# Fitting a helical minibinder to archease

A phenylalanine sits on a helix of archease from an Elusimicrobiota bacterium, with a glutamate one turn to one side and an arginine to the other. This helix, with the strands and loops beside it, forms the site for a 66-residue minibinder.

Target sequence: MKRFEVVEHTADVGILVYGKNLPELFENAPFGMFSILVEDLLEKVKPLEKIEIQVDGVDFESLLVNFLNELVFLFSARKMLFVDFKVLSLEKYFVKAEVFGEKIDPTRHKLNFEIKSATYHNLKIEKVDDTWRCQIIFDV

Starting binder sequence: MSRLDKLLEEFAERFFELLEKKGIKNPKIYEEFFRQLERLKSYDDDSDDVIDFIKRQIRSFERYFQ

Structure prediction before any mutation:
């Protein structure tokens, strides 16, 4: 099963994320986000530093947005890139995760654009057959 | 008052004006968004990078808020 795919949107960029369960969806969402941000993510970004993330929300959609925007904060304000994402626990409505990456290195990392935020635009987490999916639109 | 406090105050005032003028639907989403911005105070960081991040978050929220 593919983890995500890119969807076209007007001036912004979107992904359609898949998972066999909600924890996997929550792992694949940030993987998709950084995969569109960084050229050749798996090849170029090393999992050298581990950061623990804990966020909450009021439903799973807000929880996902809050989780992604915590990572956008670490990208934009702490100059970090991430390549691997492990959800340790996912509850209503709380996530604990470990994310792995490194500081941005302009000699090794090529960024396709800047992500300003993950948005609520048309956001809905749904189960279709036995597969969870969610479209996420980013403001770039 | 920190730079972060001032920025969040300005956003709250502007959002209150929007509520009165437009009858904004889904005030719970605004409350959740504001709560997440408040969490950033825990980093105790008032740098230009953090302030710029918050400004971008607010602009993005206003652009996509229904």
């Amino acid at each position: 099963m593919k983890r995500f795919e890119v969807v076209e949107h007007t001036a912004d960029v979107g992904i359609l994320v898949y998972g066999k369960n909600l924890p996997e969806l929550f792992e694949n969402a940030p993987f998709g986000m950084f995969s569109i941000l960084v050229e050749d993510l798996l090849e170029k970004v090393k999992p050298l530093e581990k950061i623990e993330i804990q966020v909450d929300g009021v439903d799973f959609e807000s929880l996902l947005v809050n989780f992604l925007n915590e990572l956008v904060f670490l990208f934009s304000a702490r100059k970090m890139l991430f390549v691997d994402f492990k959800v340790l626990s996912l509850e209503k409505y709380f996530v604990k995760a470990e994310v792995f990456g490194e500081k941005i290195d302009p000699t090794r990392h090529k960024l396709n654009f800047e992500i300003k935020s993950a948005t609520y635009h048309n956001l809905k987490i749904e189960k279709v057959d036995d597969t969870w999916r969610c479209q996420i639109i980013f403001d770039v | 008052m920190s730079r972060l406090d001032k920025l969040l105050e300005e956003f709250a005032e502007r959002f209150f004006e929007l509520l009165e003028k437009k009858g904004i639907k889904n005030p719970k989403i605004y409350e959740e968004f504001f709560r997440q911005l408040e969490r950033l105070k825990s980093y105790d960081d008032d740098s230009d990078d953090v302030i710029d991040f918050i400004k971008r978050q607010i602009r993005s929220f206003e652009r996509y808020f229904q």

Every structure here is a model, and each effect on binding comes from a calculation rather than a laboratory measurement.

The binder presents its second and third helices and the loop between them. Its Leu40, Tyr43, Val50 and Phe53 gather around that phenylalanine, target Phe73, while binder Arg35, Asp45, Arg56 and Arg63 form salt bridges nearby. Each mutant is built from, and compared with, the working design, meaning the best sequence up to that point. Substitutions always refer to the binder.

## Mutant 1: R35H and D45W

With R35H and D45W, predicted affinity decreases sharply. In the starting design, Arg35 on helix 2 pairs with target Asp56, and Asp45 in the loop pairs with target Arg78. The mostly neutral histidine and bulky tryptophan supply neither charge. The mutant cannot be placed reliably on the target, so its contacts are unknown, and either substitution could be responsible.

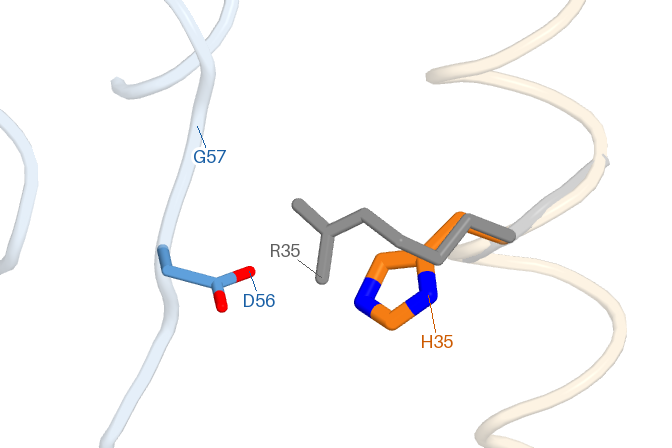
R35H near target Asp56 and Gly57, with the old side chain in gray, the new one in orange and target residues in blue. Dashes in these pictures mark polar contacts in a single prediction; the discussion ignores those that don't recur across predictions.

## Mutant 2: E32V and D49L

The E32V and D49L mutant underperforms in silico. Val32 stays against target Gly57 and Val58 and removes a negative charge near target Asp56, but gives up the glutamate's hydrogen bond to target Asn66. On helix 3, Leu49 touches target Ala77 and Lys79 without the salt bridge that Asp49 makes to the lysine. The polar losses may outweigh the added nonpolar contact.

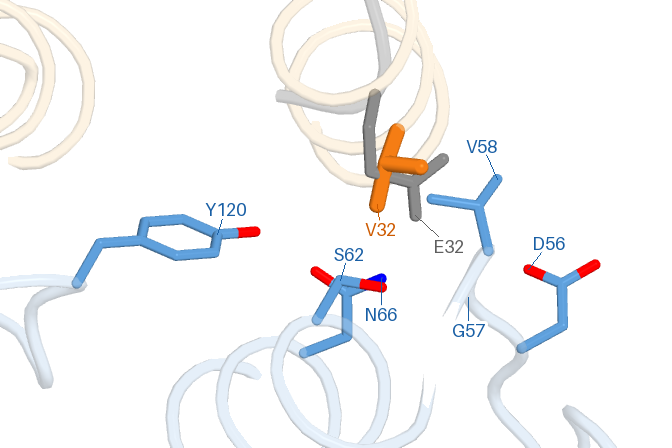
E32V among target Asp56, Gly57, Val58, Ser62, Asn66 and Tyr120.

## Mutant 3: N26D

N26D increases predicted affinity and enters the working design. Neither asparagine nor aspartate at this loop position keeps contact with the target, so the effect is probably indirect. An aspartate just ahead of a helix can stabilize its first turn, which might adjust how helix 2 sits. Binder Glu31 now reaches target Val58, and binder Glu32 moves away from target Asp56 and hydrogen-bonds to target Tyr120, which binder Ile29 no longer touches.

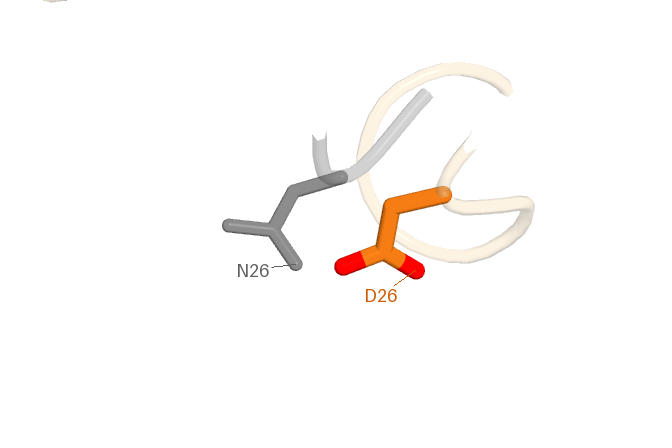
N26D, with the old binder laid onto the new pose and no target residue close enough to draw.

## Mutant 4: V50L and R63Y

Combining V50L with R63Y, both on helix 3, greatly decreases predicted affinity. Val50 rests against target Phe73, and Arg63 forms a salt bridge with target Asp139. Leucine could crowd the phenylalanine, and tyrosine cannot replace the positive charge, but the mutant's placement is too uncertain to test either idea.

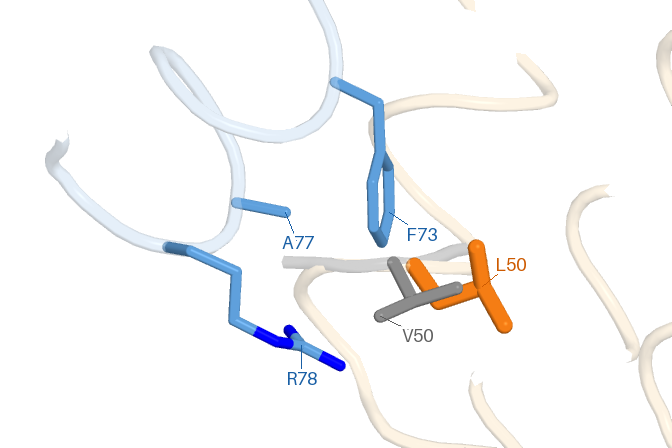
V50L beside target Phe73, Ala77 and Arg78.

## Mutant 5: F53I and R56S

F53I with R56S underperforms by a wide margin in silico. Phe53 on helix 3 covers target Val72 and Phe73, whereas the smaller Ile53 touches Val72 and Lys116 and leaves Phe73. Ser56 trades the arginine's salt bridge to target Glu114 for hydrogen bonds to target Ser117 and Asp139. The binder shifts, and the new bonds apparently fail to compensate for what is lost.

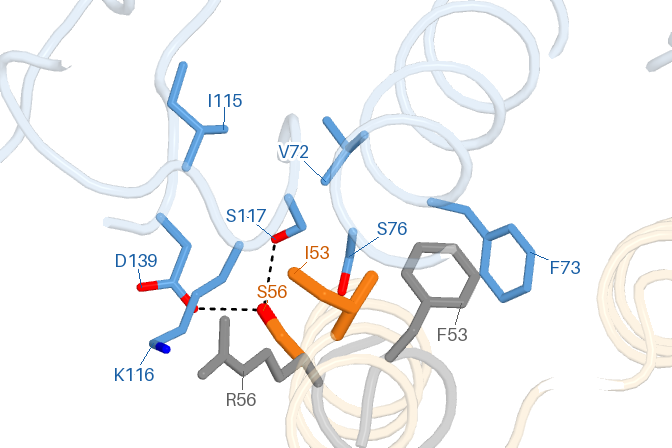
F53I and R56S with target Val72, Phe73, Ser76, Ile115, Lys116, Ser117 and Asp139.

## Mutant 6: Y43F and D45N

The loop substitutions Y43F and D45N bring a large decrease in predicted affinity. Tyr43 lays its ring against target Phe73 and hydrogen-bonds to target Glu70. Phenylalanine lacks the hydroxyl for that bond, and Asn45 lacks the charge that pairs with target Arg78. Although both changes nearly preserve shape, no dependable model of the complex emerges.

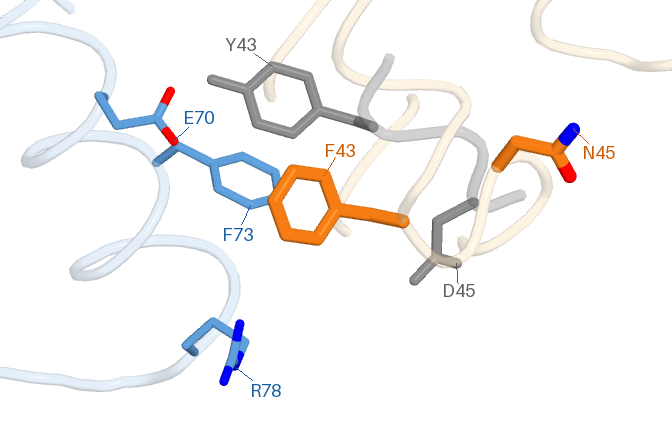
Y43F and D45N near target Glu70, Phe73 and Arg78.

## Mutant 7: Y43F and F61L

When Y43F is paired with F61L, predicted affinity again decreases steeply. Asp45 is intact this time, but the hydroxyl facing target Glu70 is missing, as is the helix 3 ring that touches target Tyr120. The binding mode is unresolved. Suspicion falls on the shared Y43F, although its partners could each be harmful too.

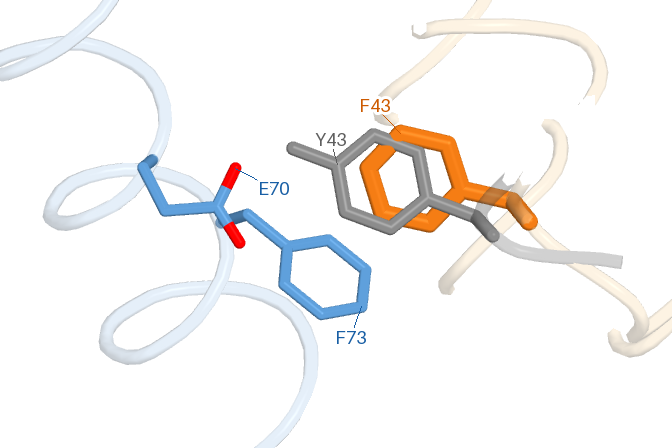
Y43F beside target Glu70 and Phe73.

## Mutant 8: E32M and F53L

The mutant carrying E32M and F53L underperforms badly in silico. Met32 lies along target Asp56, Gly57 and Val58 but lacks the glutamate's hydrogen bonds to target Ser62 and Tyr120. Leu53, like isoleucine before it, keeps target Val72 and loses Phe73, suggesting that an aliphatic side chain cannot span both. The binder also moves, breaking the bridge from its Asp45 to target Arg78.

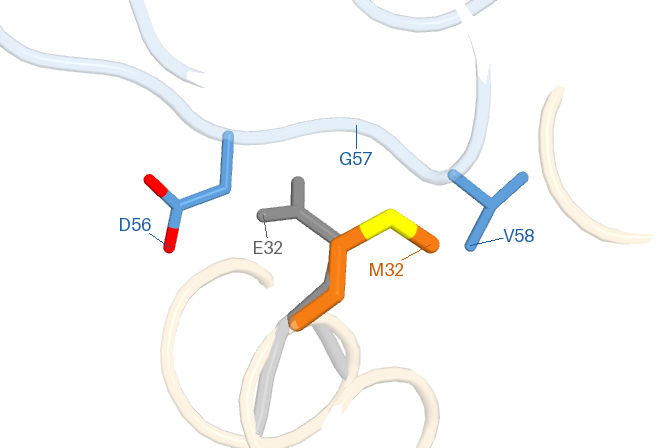
E32M near target Asp56, Gly57 and Val58, with the old binder laid onto the new pose.

## Mutant 9: L19A and Y64Q

L19A and Y64Q together outperform the working design in silico, and both are carried forward. Position 19 on helix 1 stays clear of the target. Near the end of helix 3, Gln64 touches target Tyr120 as the tyrosine does, so a ring seems unnecessary there. Binder Ser60 loses a hydrogen bond to target Ser117, and binder Phe61 leaves target Tyr120. These contacts do not explain the gain.

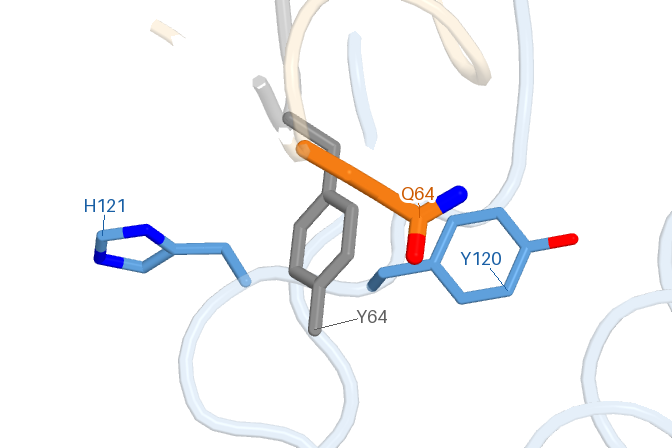
Y64Q beside target Tyr120 and His121.

## Mutant 10: Y43F and F53L

Predicted affinity decreases markedly with Y43F and F53L. The pair removes the hydroxyl that bonds to target Glu70 and the ring that covers target Val72 and Phe73. Disturbing two neighbors of Phe73 at once may be why the calculation finds no trustworthy arrangement.

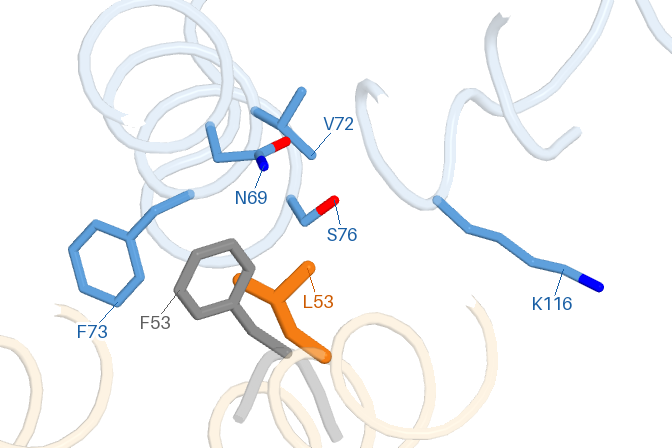
F53L among target Asn69, Val72, Phe73, Ser76 and Lys116.

## Mutant 11: Q36H and Y43I

Q36H with Y43I falls far below the working design in predicted affinity. Gln36 on helix 2 hydrogen-bonds to target Asn66, a geometry that histidine may not reproduce. Isoleucine offers neither the ring nor the hydroxyl that Tyr43 presents to target Phe73 and Glu70. The new contacts cannot be assigned with confidence.

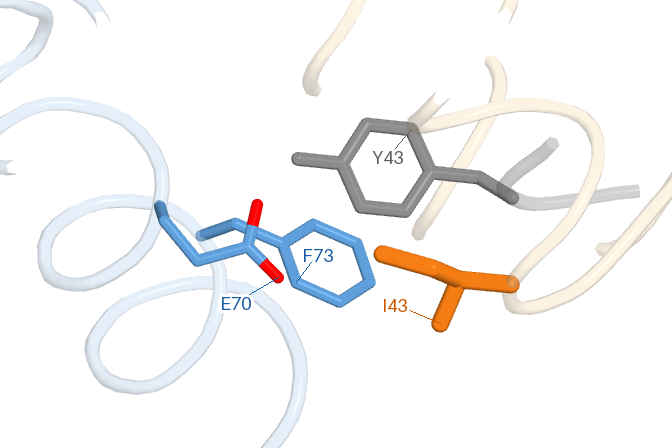
Y43I beside target Glu70 and Phe73.

## Mutant 12: R56D

R56D leaves predicted affinity essentially unchanged and is not adopted. The charge reversal removes the salt bridge to target Glu114, while Asp56 still touches target Lys116. With both an acid and a base nearby on the target, this position may accommodate either charge.

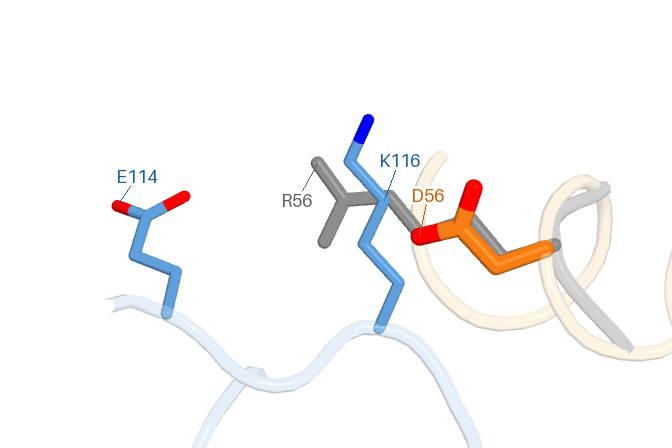
R56D near target Glu114 and Lys116.

## Mutant 13: E32L and R35Q

With E32L and R35Q, predicted affinity increases, and both join the working design. Leu32 gives up a hydrogen bond to target Tyr120 but keeps a nonpolar surface against it and target Val58. Gln35 exchanges the salt bridge with target Asp56 for hydrogen bonds to that residue's side chain and backbone and to target Asn66, while nestling against target Gly57 and Val58. An amide both donates and accepts hydrogen bonds, which may suit this pocket.

On helix 3, binder Gln57 gains bonds to target Ser117 and the Lys116 backbone, and binder Ser60 regains its bond to Ser117. Binder Gln36 releases target Asn66. The credit belongs to the pair, since neither substitution is tested alone.

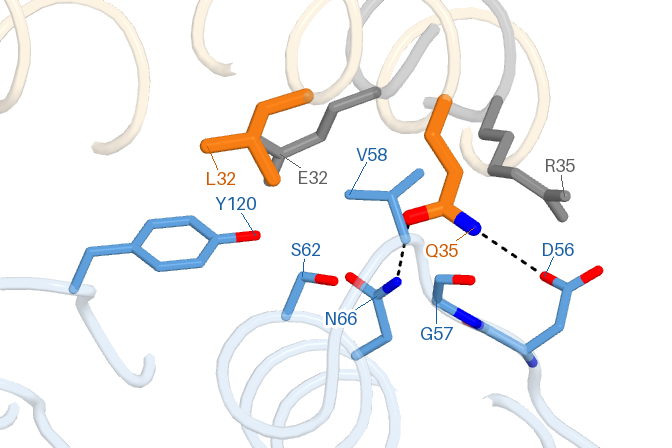
R35Q and E32L among target Asp56, Gly57, Val58, Ser62, Asn66 and Tyr120.

## Mutant 14: R56D

On the updated working design, R56D performs about equally in silico, and arginine stays. Once more the bridge to target Glu114 disappears while contact with target Lys116 persists. A salt bridge visible in a model need not contribute much.

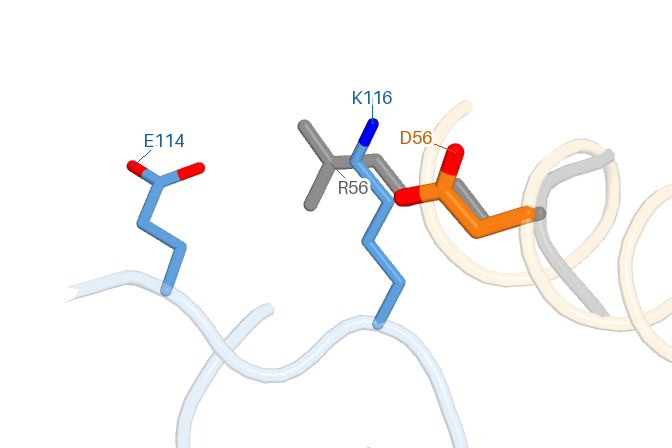
R56D beside target Glu114 and Lys116.

## Mutant 15: K55E

K55E makes no appreciable difference to predicted affinity and is set aside. Neither side chain at this helix 3 position engages the target, which probably explains the indifference to charge.

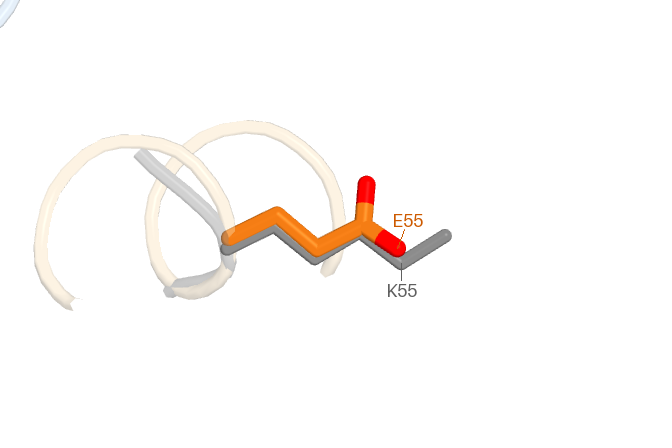
K55E, with no target residue close enough to draw.

## Mutant 16: Y43W and R63N

Y43W and R63N produce a steep decrease in predicted affinity. Trp43 touches target Glu70 and Phe73 but does not make the tyrosine's hydrogen bond, so a large ring may not be enough. The shorter, neutral Asn63 loses the bridge to target Asp139 and finds no replacement. Either loss could matter.

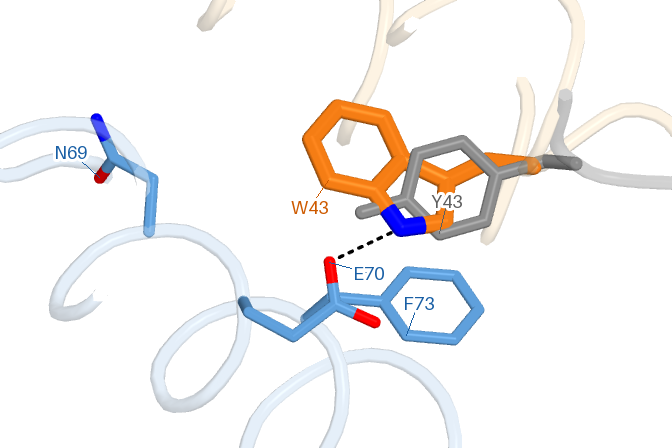
Y43W near target Asn69, Glu70 and Phe73.

## Mutant 17: K41A and R56D

The combination of K41A and R56D underperforms in silico. Position 41 on helix 2 has no lasting target contact, and Asp56 touches target Lys116 without bridging to Glu114, as before. Yet the binder shifts, pulling its Lys28 from target Asp59 and its Leu32 from target Val58 and Tyr120. Because R56D alone is neutral, K41A is implicated, at least in this combination, though how it acts is unclear.

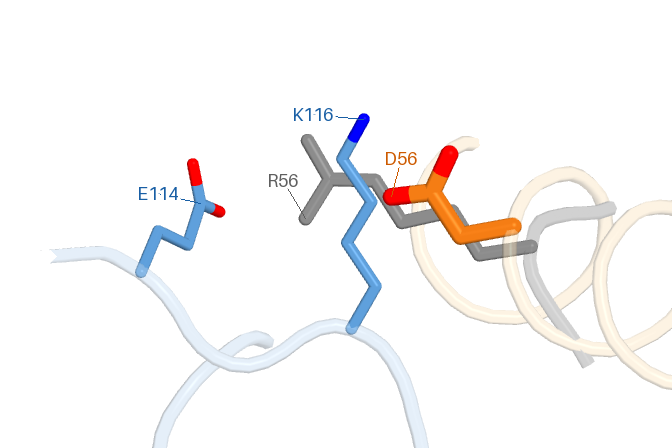
R56D with target Glu114 and Lys116.

## Mutant 18: F53E and R56W

For F53E with R56W, predicted affinity decreases greatly. Glu53 touches target Phe73 and hydrogen-bonds to target Ser76, but leaves Val72 and brings a charge to a nonpolar patch. Trp56 rests against target Lys116 without the Glu114 bridge, and the binder changes position. Since that bridge appears dispensable, F53E is the likelier cause, though the tryptophan's bulk may contribute.

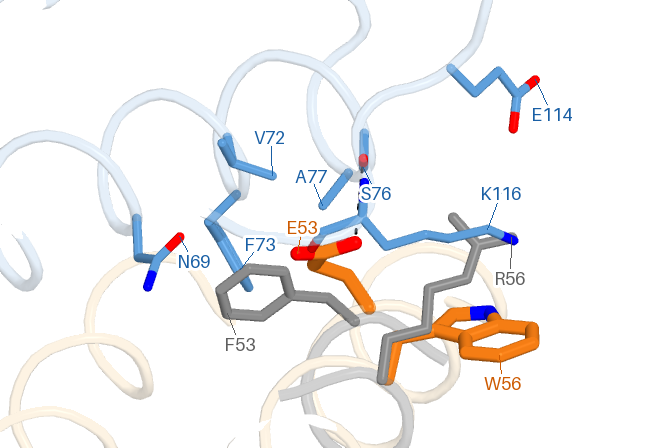
F53E and R56W with target Asn69, Val72, Phe73, Ser76, Ala77, Glu114 and Lys116.

## Mutant 19: F53N

F53N by itself underperforms severely in silico. Asn53 touches target Phe73 and bonds to target Ser76 but loses Val72, while binder Gln57 loses its bonds to target Lys116 and Ser117. This single substitution isolates position 53. Isoleucine, leucine, glutamate and asparagine all fail to contact Val72 and Phe73 together, suggesting that the breadth of the phenylalanine ring is what counts.

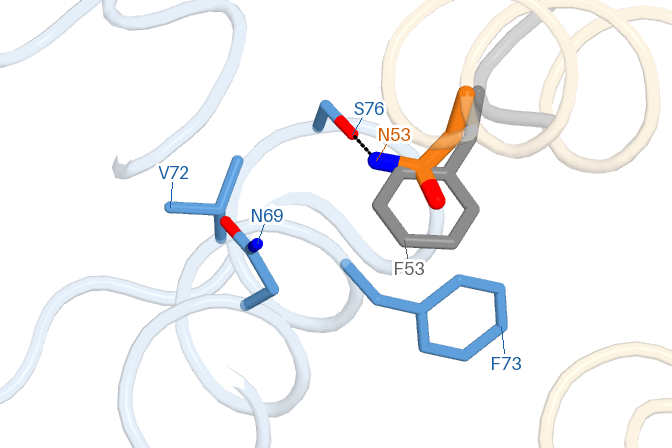
F53N among target Asn69, Val72, Phe73 and Ser76.

## The final design

The best design overall is mutant 13, which carries L19A, N26D, E32L, R35Q and Y64Q. It outperforms the starting design by a large margin in silico, and its interface is modelled with confidence.

Final binder sequence: MSRLDKLLEEFAERFFELAEKKGIKDPKIYELFFQQLERLKSYDDDSDDVIDFIKRQIRSFERQFQ

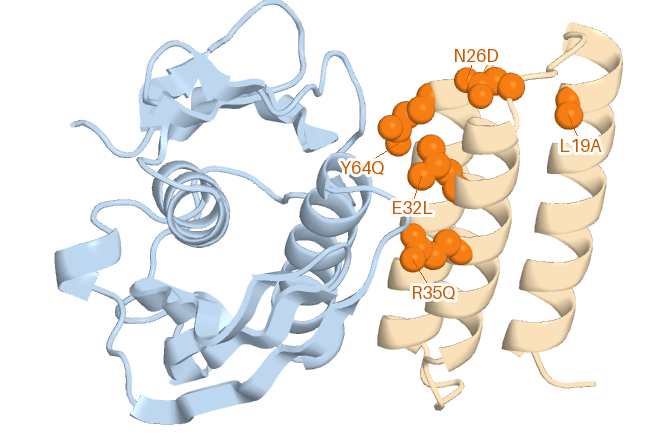
The whole final complex, with the target in pale blue, the binder in pale orange and side chains that differ from the start as orange spheres.

## What this target wants from a binder

The predictions favor an aromatic center around target Phe73. Binder position 53 calls for phenylalanine, spanning target Val72 and Phe73, with Val50 alongside. Position 43 appears to need tyrosine, which combines a ring for Phe73 with a hydroxyl for target Glu70. Every mutant that replaces it fares far worse computationally, although each carries a second substitution.

On one flank, the models favor Leu32 against target Val58 and Tyr120, together with Gln35 bonding to target Asp56 and Asn66. On the other, binder Gln57 and Ser60 offer neutral hydrogen-bonding groups to the strand bearing target Lys116 and Ser117, and binder Gln64 meets target Thr119 and Tyr120. Asp26 helps without touching the target, and Ala19 is retained along with Gln64.

Binder Asp45 and Arg63, facing target Arg78 and Asp139, are best left charged, though that evidence also comes only from double mutants. Positions 55 and 56 each tolerate a charge reversal. The changes the predictions most consistently disfavor are putting an aliphatic or polar side chain at position 53 and giving up the tyrosine at position 43.